Scientist: The target is an endonuclease from Clostridioides difficile, and the binder is a nanobody, each numbered straight along its chain.
Target sequence: MYFTYIIRCKDDSLYTGYTSNIVRRMNEHKLGINSKYTRAKGFEKLEVYFVTNTKSNAMKLEYYIKKLTRNKKLSIIKTQVYL
Starting nanobody: EVQLVESGGGLVQPGGSLRLSCAASDYTFSNYYVGWYRQAPGKGREFVAAIIILDFTDYADSVKGRFTISRDNSKNTVYLQMNSLRAEDTAVYYCAARGTRPGSYDYWGQGTQVTVSS

Here is the predicted structure of the unmutated complex.
């Protein structure tokens, strides 16, 4: 099980990544560990994540999201639901 | 709360086809993960296929090229087209939905039986 995610930083920027362990990775971002981006920008919150069954699909989805404009990323975040 | 209702199961001969449906109560169905899982007697539940978001799909190796997952947002329904069915595809098939926000739950349908037998 893999995760592709979007986090919001304290400067209001958005960062996309993937991981096999969402809890560990969010804790790393909170501590500024193993991410130059969130160490520099500050971690604010996990906005959304997407579950994949393969690493390959997590990486493909990460690549797709990274190429989107900020407005499109915000649209994706806004339309997600709690279940 | 999301409610999921599977349909389309039945008895079919080897080499035959079935189309499973998973209907959801949530109008925003395209905005979350929907997957198919199956469980044969005496076995654990295994992944079959999923739509993660947009048009991103995922398949178990055992079904690639035989099964196709698709979505009709106007009907809030996800389909699993199962072709070239084999005896080892015999199982109860479950639809599952998963939210994309932290703290979401997994929701499961009640399952539909697929039996592949002569």
């Amino acid at each position: 099980m893999y995760f592709t995610y979007i986090i919001r930083c304290k400067d209001d920027s958005l960062y996309t990544g993937y991981t096999s362990n969402i809890v560990r990775r969010m804790n790393e971002h909170k501590l500024g560990i193993n991410s130059k981006y969130t160490r520099a920008k500050g971690f604010e919150k996990l906005e959304v994540y997407f579950v994949t069954n393969t690493k390959s699909n997590a990486m493909k989805l990460e690549y797709y999201i990274k190429k989107l404009t900020r407005n499109k990323k915000l649209s994706i975040i806004k339309t997600q639901v709690y279940l | 709360e999301v409610q999921l209702v599977e349909s389309g199961g039945g008895l079919v001969q080897p080499g035959g086809s079935l189309r499973l449906s998973c209907a959801a109560s949530d109008y925003t169905f395209s905005n979350y993960y929907v997957g198919w899982y199956r469980q044969a007697p005496g076995k654990g539940r295994e992944f079959v296929a999923a739509i993660i978001i947009l048009d991103f799909t995922d398949y178990a190796d055992s079904v690639k090229g035989r099964f196709t997952i698709s979505r009709d947002n106007s009907k809030n329904t996800v389909y699993l087209q199962m072709n070239s069915l084999r005896a080892e595809d015999t199982a109860v098939y479950y639809c599952a939905a998963r939210g994309t926000r932290p703290g979401s739950y997994d929701y499961w349908g009640q399952g539909t039986q697929v039996t592949v037998s002569s």
Everything we say about effects comes from a structure prediction model, outcomes and structures alike, and real binding may differ.

Scientist: Take I52L + G99L + P102L + Y105K. In the parent, the binder's Ile52 rests against the target's Phe50 and Thr52, and Pro102 against Leu46. Gly99 only grazes Tyr49 and Leu83, while Tyr105 covers Leu83 and pairs with it backbone to backbone. If we make these mutations, do we lose affinity?

Colleague: Yes, predicted affinity falls, and by a lot, so the starting design remains the parent. The model finds no reliable placement for the variant, which leaves no new contacts to read. One plausible factor is Lys105, which puts a charge where an aromatic ring covered greasy Leu83. With four mutations made together, the blame can't be assigned.

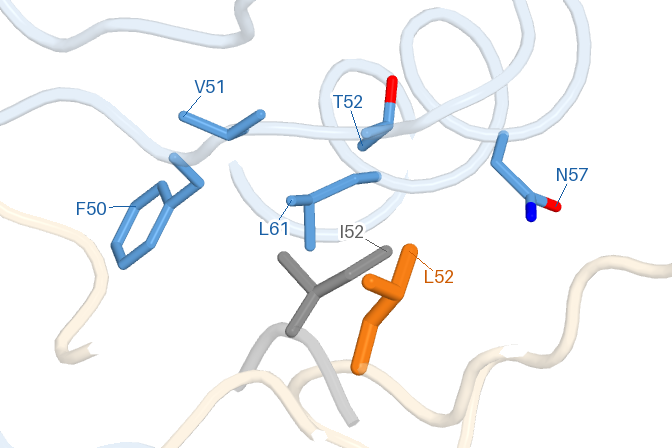
Close-up of I52L, with the old side chain gray, the new one orange, and the target's Phe50, Val51, Thr52, Asn57 and Leu61 blue. The close-ups each come from a single predicted structure, whose polar contacts are dashed; the text counts only contacts that most of the models share.

Scientist: Next is I53L + F56Q. Ile53 sits against the target's Phe50 and Leu61, and Phe56 lies over Lys60 and Leu61. For binding to the target, is this variant an upgrade or a downgrade?

Colleague: A downgrade, and a large one by prediction; the parent is unchanged. Again the modelled complex is too uncertain to give contacts. Glutamine is polar, so it probably makes a poor substitute for a ring lying on Leu61, though this pair alone can't separate the two mutations.

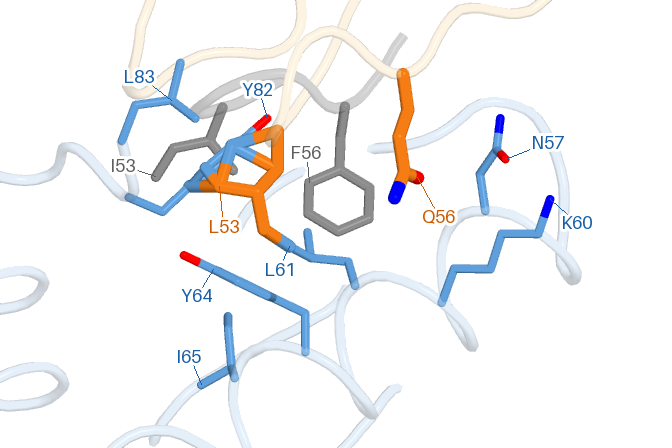
Close-up of I53L and F56Q, with the target's Asn57, Lys60, Leu61, Tyr64, Ile65, Tyr82 and Leu83.

Scientist: Keep I53L but put leucine at 56: I53L + F56L, from the same parent and replacing the same contacts with Phe50, Lys60 and Leu61. We would like to know, if possible, whether this variant should be considered a downgrade from the parent.

Colleague: No, it is a predicted upgrade, and it becomes the new parent. Leu53 keeps Phe50 and Leu61, while Leu56 keeps Lys60 and Leu61 and adds Asn57. Nearby, the binder's Tyr33 now touches Val51 and Asn53 and hydrogen-bonds to Asn53. The previous variant differs only at position 56, so with Leu53 in place, leucine is clearly favored there over glutamine. The likely reason is that a greasy side chain suits Leu61 better than a polar one.

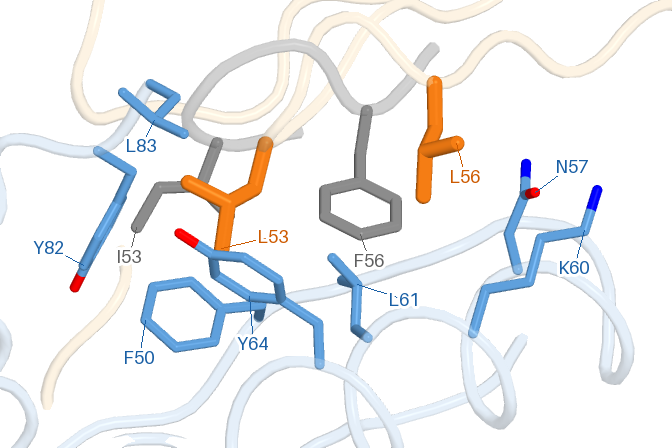
Close-up of I53L and F56L, with the target's Phe50, Asn57, Lys60, Leu61, Tyr64, Tyr82 and Leu83.

Scientist: Now Y33F + D58E. Tyr33 has the contacts you just described. Asp58 touches Asn53 and Thr54, and its side chain hydrogen-bonds to the backbone of both and to the side chains of Thr54 and Asn57. Is the variant predicted to strengthen or weaken binding to the target?

Colleague: It is predicted to weaken it greatly, so the parent stays. Glu58 actually keeps those hydrogen bonds and adds one to the Asn53 side chain. Phe33, however, has only a faint touch on Val51 and Asn53, and having no hydroxyl, it can't replace tyrosine's hydrogen bond. Elsewhere, Arg98 leaves Val51 and Arg101 loses its backbone hydrogen bond to Tyr49, though Tyr32 gains one to the backbone of Val81. The weakened Tyr33 site may contribute, but the mutations aren't separated.

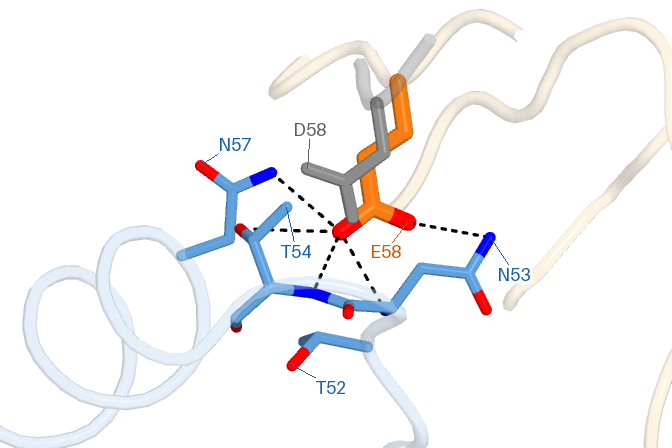
Close-up of D58E, with the target's Thr52, Asn53, Thr54 and Asn57.

Scientist: Consider Y33L + L54R + G99L + P102A. Tyr33 holds Val51 and Asn53, Leu54 sits against Leu61 and Tyr64, and Pro102 against Leu46 and Tyr49. Gly99 is only marginally in touch with Tyr49 and Val51. Does this combination compromise recognition of the target?

Colleague: Yes, predicted recognition is badly compromised, and the parent carries on. No trustworthy placement emerges, so the new side chains can't be assigned partners. Arginine brings a charge to the spot where Leu54 met greasy Leu61, which may be part of the problem. None of the four can be singled out.

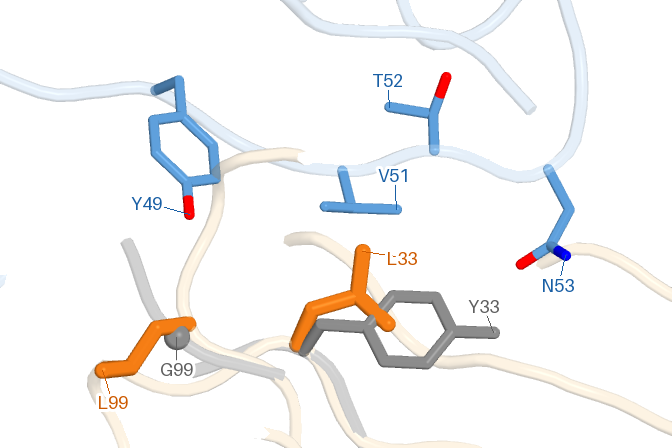
Close-up of Y33L and G99L, laid onto the earlier design's pose, with the target's Tyr49, Val51, Thr52 and Asn53.

Scientist: What about L53M + L54P? Leu53 lies against Phe50 and Leu61, and Leu54 against Leu61 and Tyr64. If we make both mutations, do we lose affinity?

Colleague: Yes, a large loss is predicted, and the parent is kept. The variant has no dependable modelled pose. Methionine is still greasy, so the stiffer, smaller proline is the more obvious suspect, but that is a guess while the two travel together.

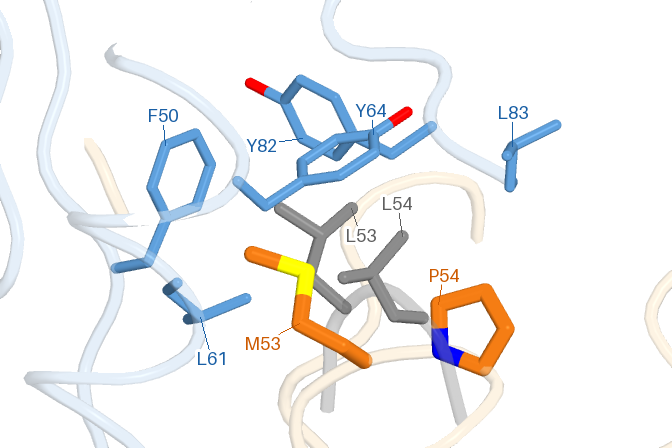
Close-up of L53M and L54P, laid onto the earlier design's pose, with the target's Phe50, Leu61, Tyr64, Tyr82 and Leu83.

Scientist: Here is a single mutation, Y33P, at the tyrosine that touches Val51 and Asn53 and hydrogen-bonds to Asn53. For binding to the target, is it an upgrade or a downgrade?

Colleague: A downgrade, predicted to be severe, so the parent doesn't change. The model can't place this variant with confidence either. Proline has neither the aromatic ring nor the hydroxyl, so it probably can't stand in for either kind of contact. This time the loss belongs to position 33 alone.

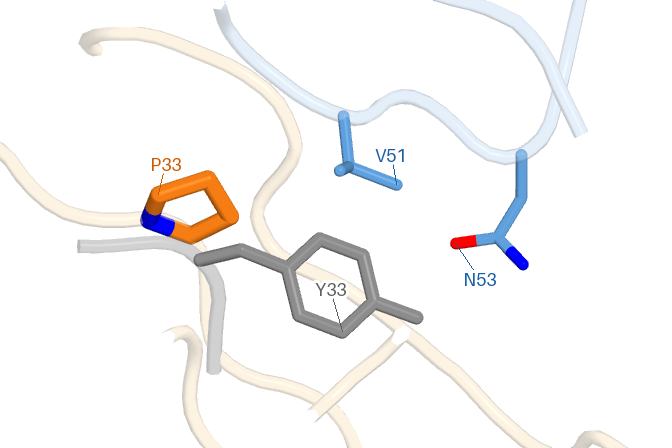
Close-up of Y33P, laid onto the earlier design's pose, with the target's Val51 and Asn53.

Scientist: Then N31H + T100Y. Asn31 has no lasting contact with the target. Thr100 pairs backbone to backbone with Tyr49, touches Phe50, and hydrogen-bonds to Gln80 through its side chain. We would like to know, if possible, whether this variant should be considered a downgrade from the parent.

Colleague: Yes, a predicted downgrade, plain but not among the most drastic, and the parent stays. Tyr100 keeps the backbone pairing and rests on Phe50 and Gln80, but the hydrogen bond to Gln80 is gone. His31 now reaches Leu83. Arg101 trades its backbone hydrogen bond to Tyr49 for a side-chain one to the backbone of Lys78. The larger Tyr100 may shift its surroundings, but the pair leaves that unproven.

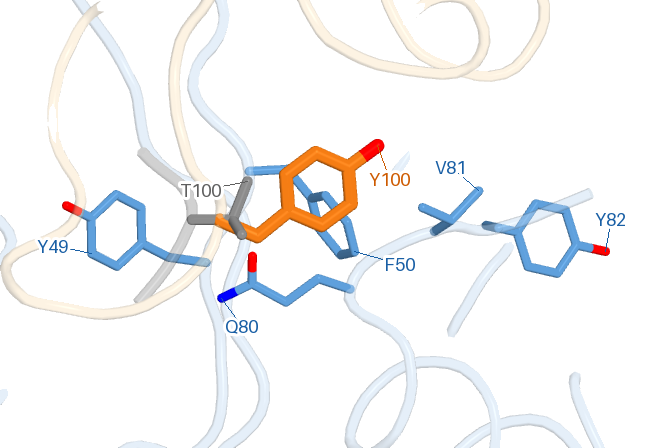
Close-up of T100Y, with the target's Tyr49, Phe50, Gln80, Val81 and Tyr82.

Scientist: Let's test D58V by itself. Asp58 is the residue that hydrogen-bonds to the backbone of Asn53 and Thr54 and to the side chains of Thr54 and Asn57. Is this variant predicted to strengthen or weaken binding to the target?

Colleague: It is predicted to weaken it greatly, and the parent remains. No firm pose results. Valine's side chain can't form hydrogen bonds, so the whole set made by Asp58 has no replacement, which is the likely reason.

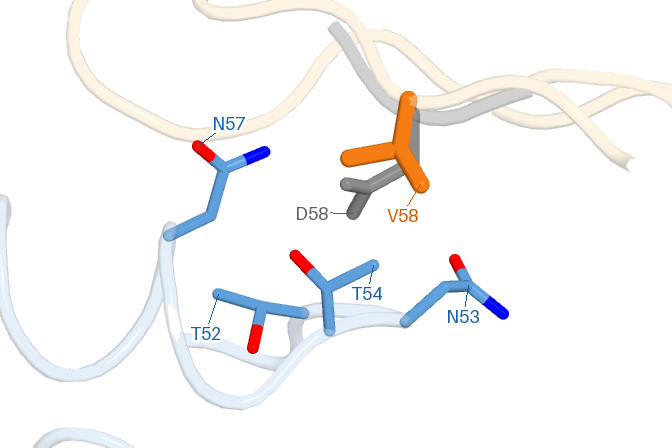
Close-up of D58V, laid onto the earlier design's pose, with the target's Thr52, Asn53, Thr54 and Asn57.

Scientist: A broader change is Y33T + D55I + T57N + D58H. Tyr33 and Asp58 have the contacts already covered, the binder's Thr57 makes a backbone hydrogen bond to the target's Asn57, and Asp55 touches nothing steadily. Does this compromise recognition of the target?

Colleague: Yes, severely, according to the prediction; the parent is retained. The modelled arrangement is too unsure to list contacts. Losing both the ring at 33 and the acid at 58 would be expected to hurt, but four mutations at once hide their separate shares.

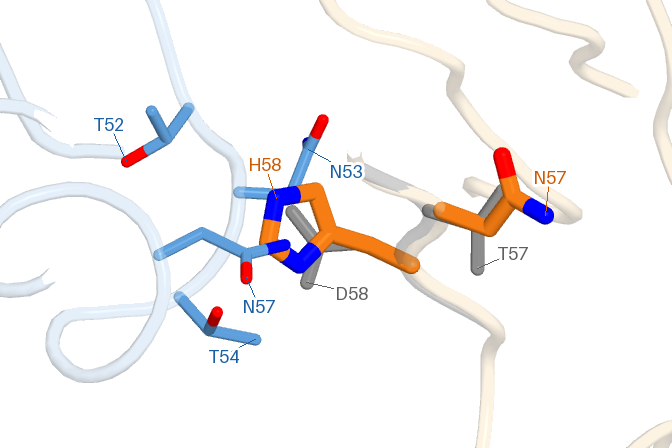
Close-up of T57N and D58H, laid onto the earlier design's pose, with the target's Thr52, Asn53, Thr54 and Asn57.

Scientist: Now L54A, where leucine sits against Leu61 and Tyr64. If we make this one mutation, do we lose affinity?

Colleague: Yes, predicted affinity falls steeply, and the parent holds. Ala54 still meets Tyr64 but no longer Leu61. Tyr33 also loses its touch and hydrogen bond to Asn53, and Asp58 loses its hydrogen bond to the backbone of Thr54. Alanine is probably too small to fill leucine's place.

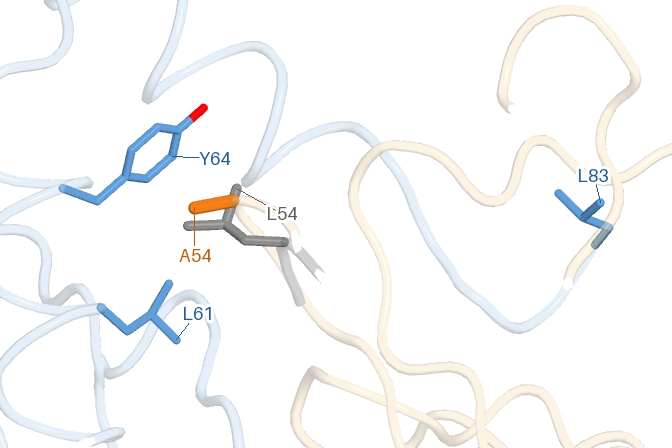
Close-up of L54A, with the target's Leu61, Tyr64 and Leu83.

Scientist: Back to position 100 with T100D alone. Threonine there has the backbone pairing with Tyr49, the contact with Phe50 and the hydrogen bond to Gln80. For binding to the target, is the variant an upgrade or a downgrade?

Colleague: A downgrade, again a large one in the prediction, so the parent is untouched. The model offers no secure pose. A negative charge beside greasy Phe50 is a likely handicap.

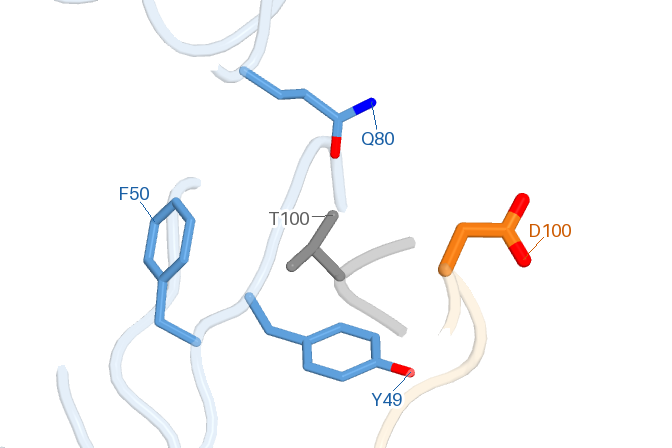
Close-up of T100D, laid onto the earlier design's pose, with the target's Tyr49, Phe50 and Gln80.

Scientist: Y33W keeps an aromatic residue where Tyr33 touches Val51 and Asn53 and hydrogen-bonds to Asn53. We would like to know, if possible, whether it should be considered a downgrade from the parent.

Colleague: Yes, a marked downgrade by prediction, and the parent stands. Trp33 retains the hydrogen bond to Asn53 but not the close packing against Val51 and Asn53. Asp58 loses its contacts with Thr54's backbone, and Arg101 its backbone hydrogen bond to Tyr49. Tryptophan's extra bulk may simply fit poorly.

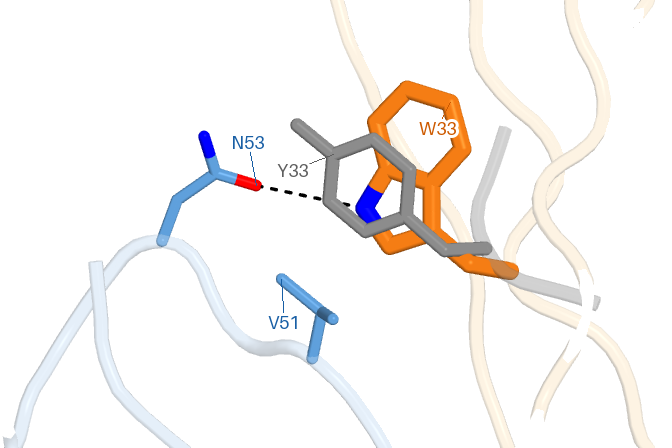
Close-up of Y33W, with the target's Val51 and Asn53.

Scientist: Next, S30T + L56G. Ser30 has no steady partner on the target, while Leu56 covers Asn57, Lys60 and Leu61. Is this variant predicted to strengthen or weaken binding to the target?

Colleague: It is predicted to weaken it heavily, leaving the parent as it was. No credible pose is available. Glycine has no side chain to cover Leu61, which is the likelier cause, though S30T came along with it.

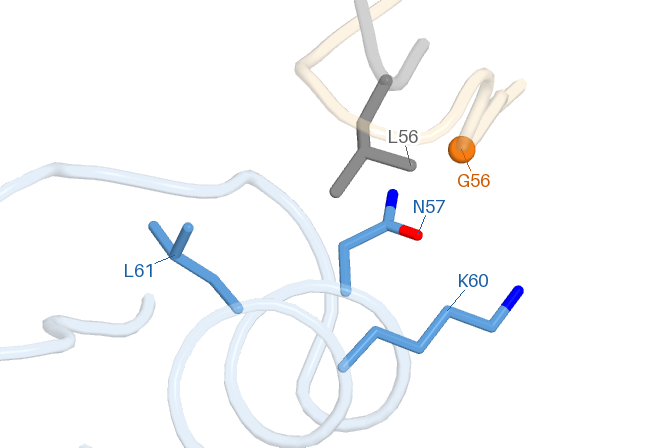
Close-up of L56G, with the target's Asn57, Lys60 and Leu61.

Scientist: Try position 30 alone: S30M, replacing a serine without steady target contacts. Does it compromise recognition of the target?

Colleague: No, predicted recognition improves, and this variant becomes the parent. Yet Met30 makes no steady contact of its own. Tyr32 gains a contact with Gln80, while Asp58 loses its hydrogen bond to the backbone of Thr54. Those contacts don't really explain the gain.

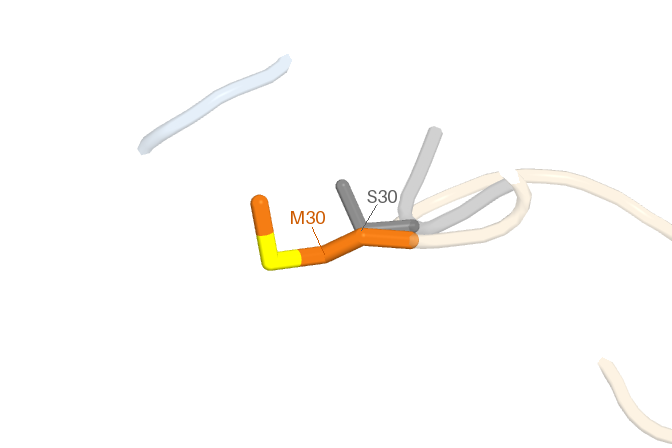
Close-up of S30M, with no target residue close enough to be drawn.

Scientist: M30S + T100P returns position 30 to serine and changes the threonine that pairs with Tyr49, touches Phe50 and hydrogen-bonds to Gln80. If we make both mutations, do we lose affinity?

Colleague: Yes, the predicted loss is large, and the parent with Met30 is kept. The model gives no pose worth interpreting. Proline lacks threonine's hydroxyl, so the side-chain hydrogen bond to Gln80 can't be kept. That may matter, but the return to Ser30 is mixed in.

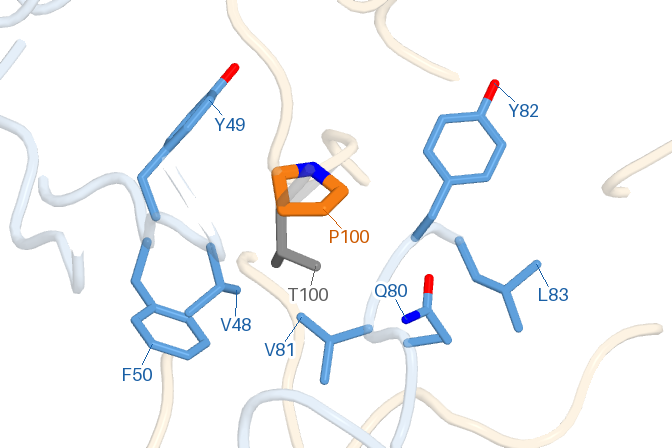
Close-up of T100P, with the target's Val48, Tyr49, Phe50, Gln80, Val81, Tyr82 and Leu83.

Scientist: Y33R is another single mutation at the tyrosine beside Val51 and Asn53. For binding to the target, is it an upgrade or a downgrade?

Colleague: A downgrade, and a big one as modelled; the parent is unchanged. Its placement is unresolved. Arginine could in principle hydrogen-bond, but it puts a charge next to greasy Val51 in place of a ring, which probably counts against it.

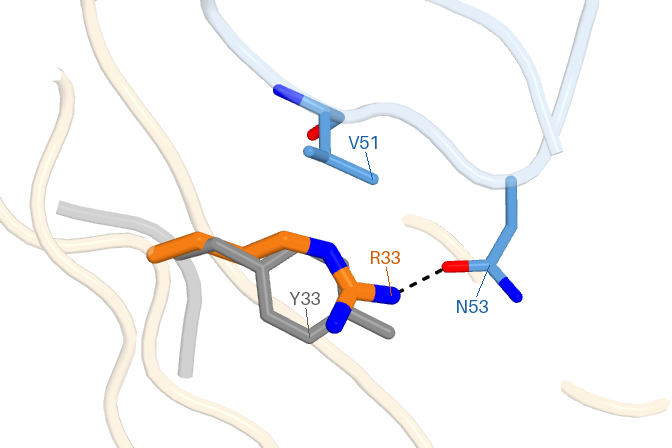
Close-up of Y33R, with the target's Val51 and Asn53.

Scientist: Consider Y27F + D55F + L56F + Y107R. Leu56 covers Asn57, Lys60 and Leu61; the other three have no steady target contacts in the parent. We would like to know, if possible, whether this variant should be considered a downgrade from the parent.

Colleague: No, it is a predicted upgrade, and it replaces the parent. Phe55 now reaches Tyr64 and Leu83, and Phe56 holds the same three residues as Leu56 did. Tyr32 moves from Gln80 to Val81, Ile52 gains Phe50, and Leu53 gains Ile76. Tyr33 gives up its contacts with Asn53. Phe55's new greasy contacts may help, but the gain belongs to the set. Phe27 and Arg107 still touch nothing steadily.

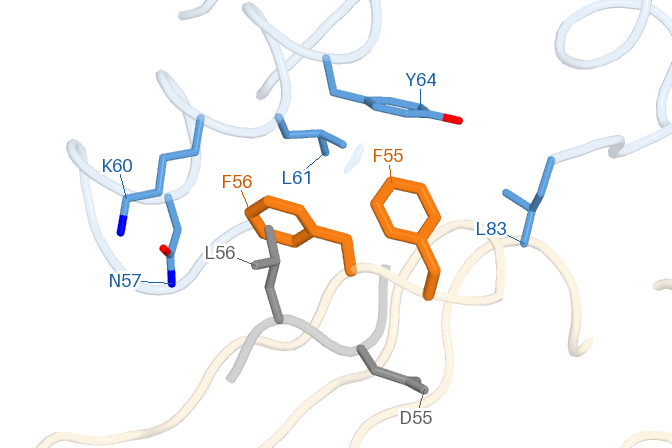
Close-up of D55F and L56F, with the target's Asn57, Lys60, Leu61, Tyr64 and Leu83.

Scientist: Which design stands best overall, and how does it compare with the start?

Colleague: That last variant does, and it is predicted to be far better than the start. It differs by Y27F, S30M, I53L, D55F and Y107R; position 56 has returned to its original phenylalanine.
Final nanobody: EVQLVESGGGLVQPGGSLRLSCAASDFTFMNYYVGWYRQAPGKGREFVAAIILLFFTDYADSVKGRFTISRDNSKNTVYLQMNSLRAEDTAVYYCAARGTRPGSYDRWGQGTQVTVSS

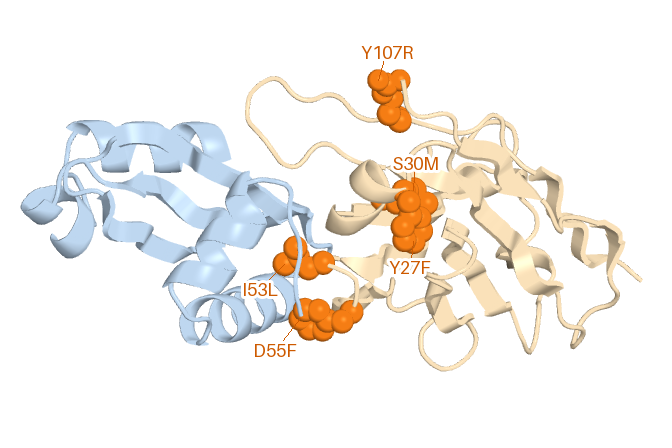
The whole final complex, with the target pale blue, the binder pale orange, and the side chains that differ from the start shown as orange spheres.

Scientist: So what does this target want from a binder?

Colleague: The predictions favor a greasy patch bordered by specific hydrogen bonds. At binder position 56, a large greasy side chain, leucine or phenylalanine, suits Leu61 and its neighbors; the variants with glutamine or glycine fare much worse. Leu54 is worth keeping, since alanine alone is costly. Leu53 works well against Phe50, and Phe55 adds contacts with Tyr64 and Leu83, though neither has been tested alone.

Scientist: And the polar positions?

Colleague: Keep Asp58 for its hydrogen bonds around Asn53 and Asn57. Valine alone fails badly in the predictions, while glutamate and histidine were tried only alongside other changes. Keep Tyr33 too: proline, tryptophan and arginine each cause a large predicted loss on their own. Its hydrogen bond to Asn53 isn't indispensable, because the final design lacks it and retains the contact with Val51. Thr100 pairs with Tyr49 and touches Phe50. Aspartate alone is strongly disfavored there, and the variants carrying tyrosine or proline also lose ground.

Scientist: What about the rest?

Colleague: Arg101 was never varied, but in the final model it hydrogen-bonds to the backbone of Ile76 and Ile77, so it looks worth preserving. Ile52 and Pro102 also touch the target, but were changed only within larger sets, so their own weight is unclear. Met30 is favored without a contact to explain it. Above all, the predictions advise against putting charged or undersized side chains into the greasy patch, and against giving up the hydrogen bonds of Asp58.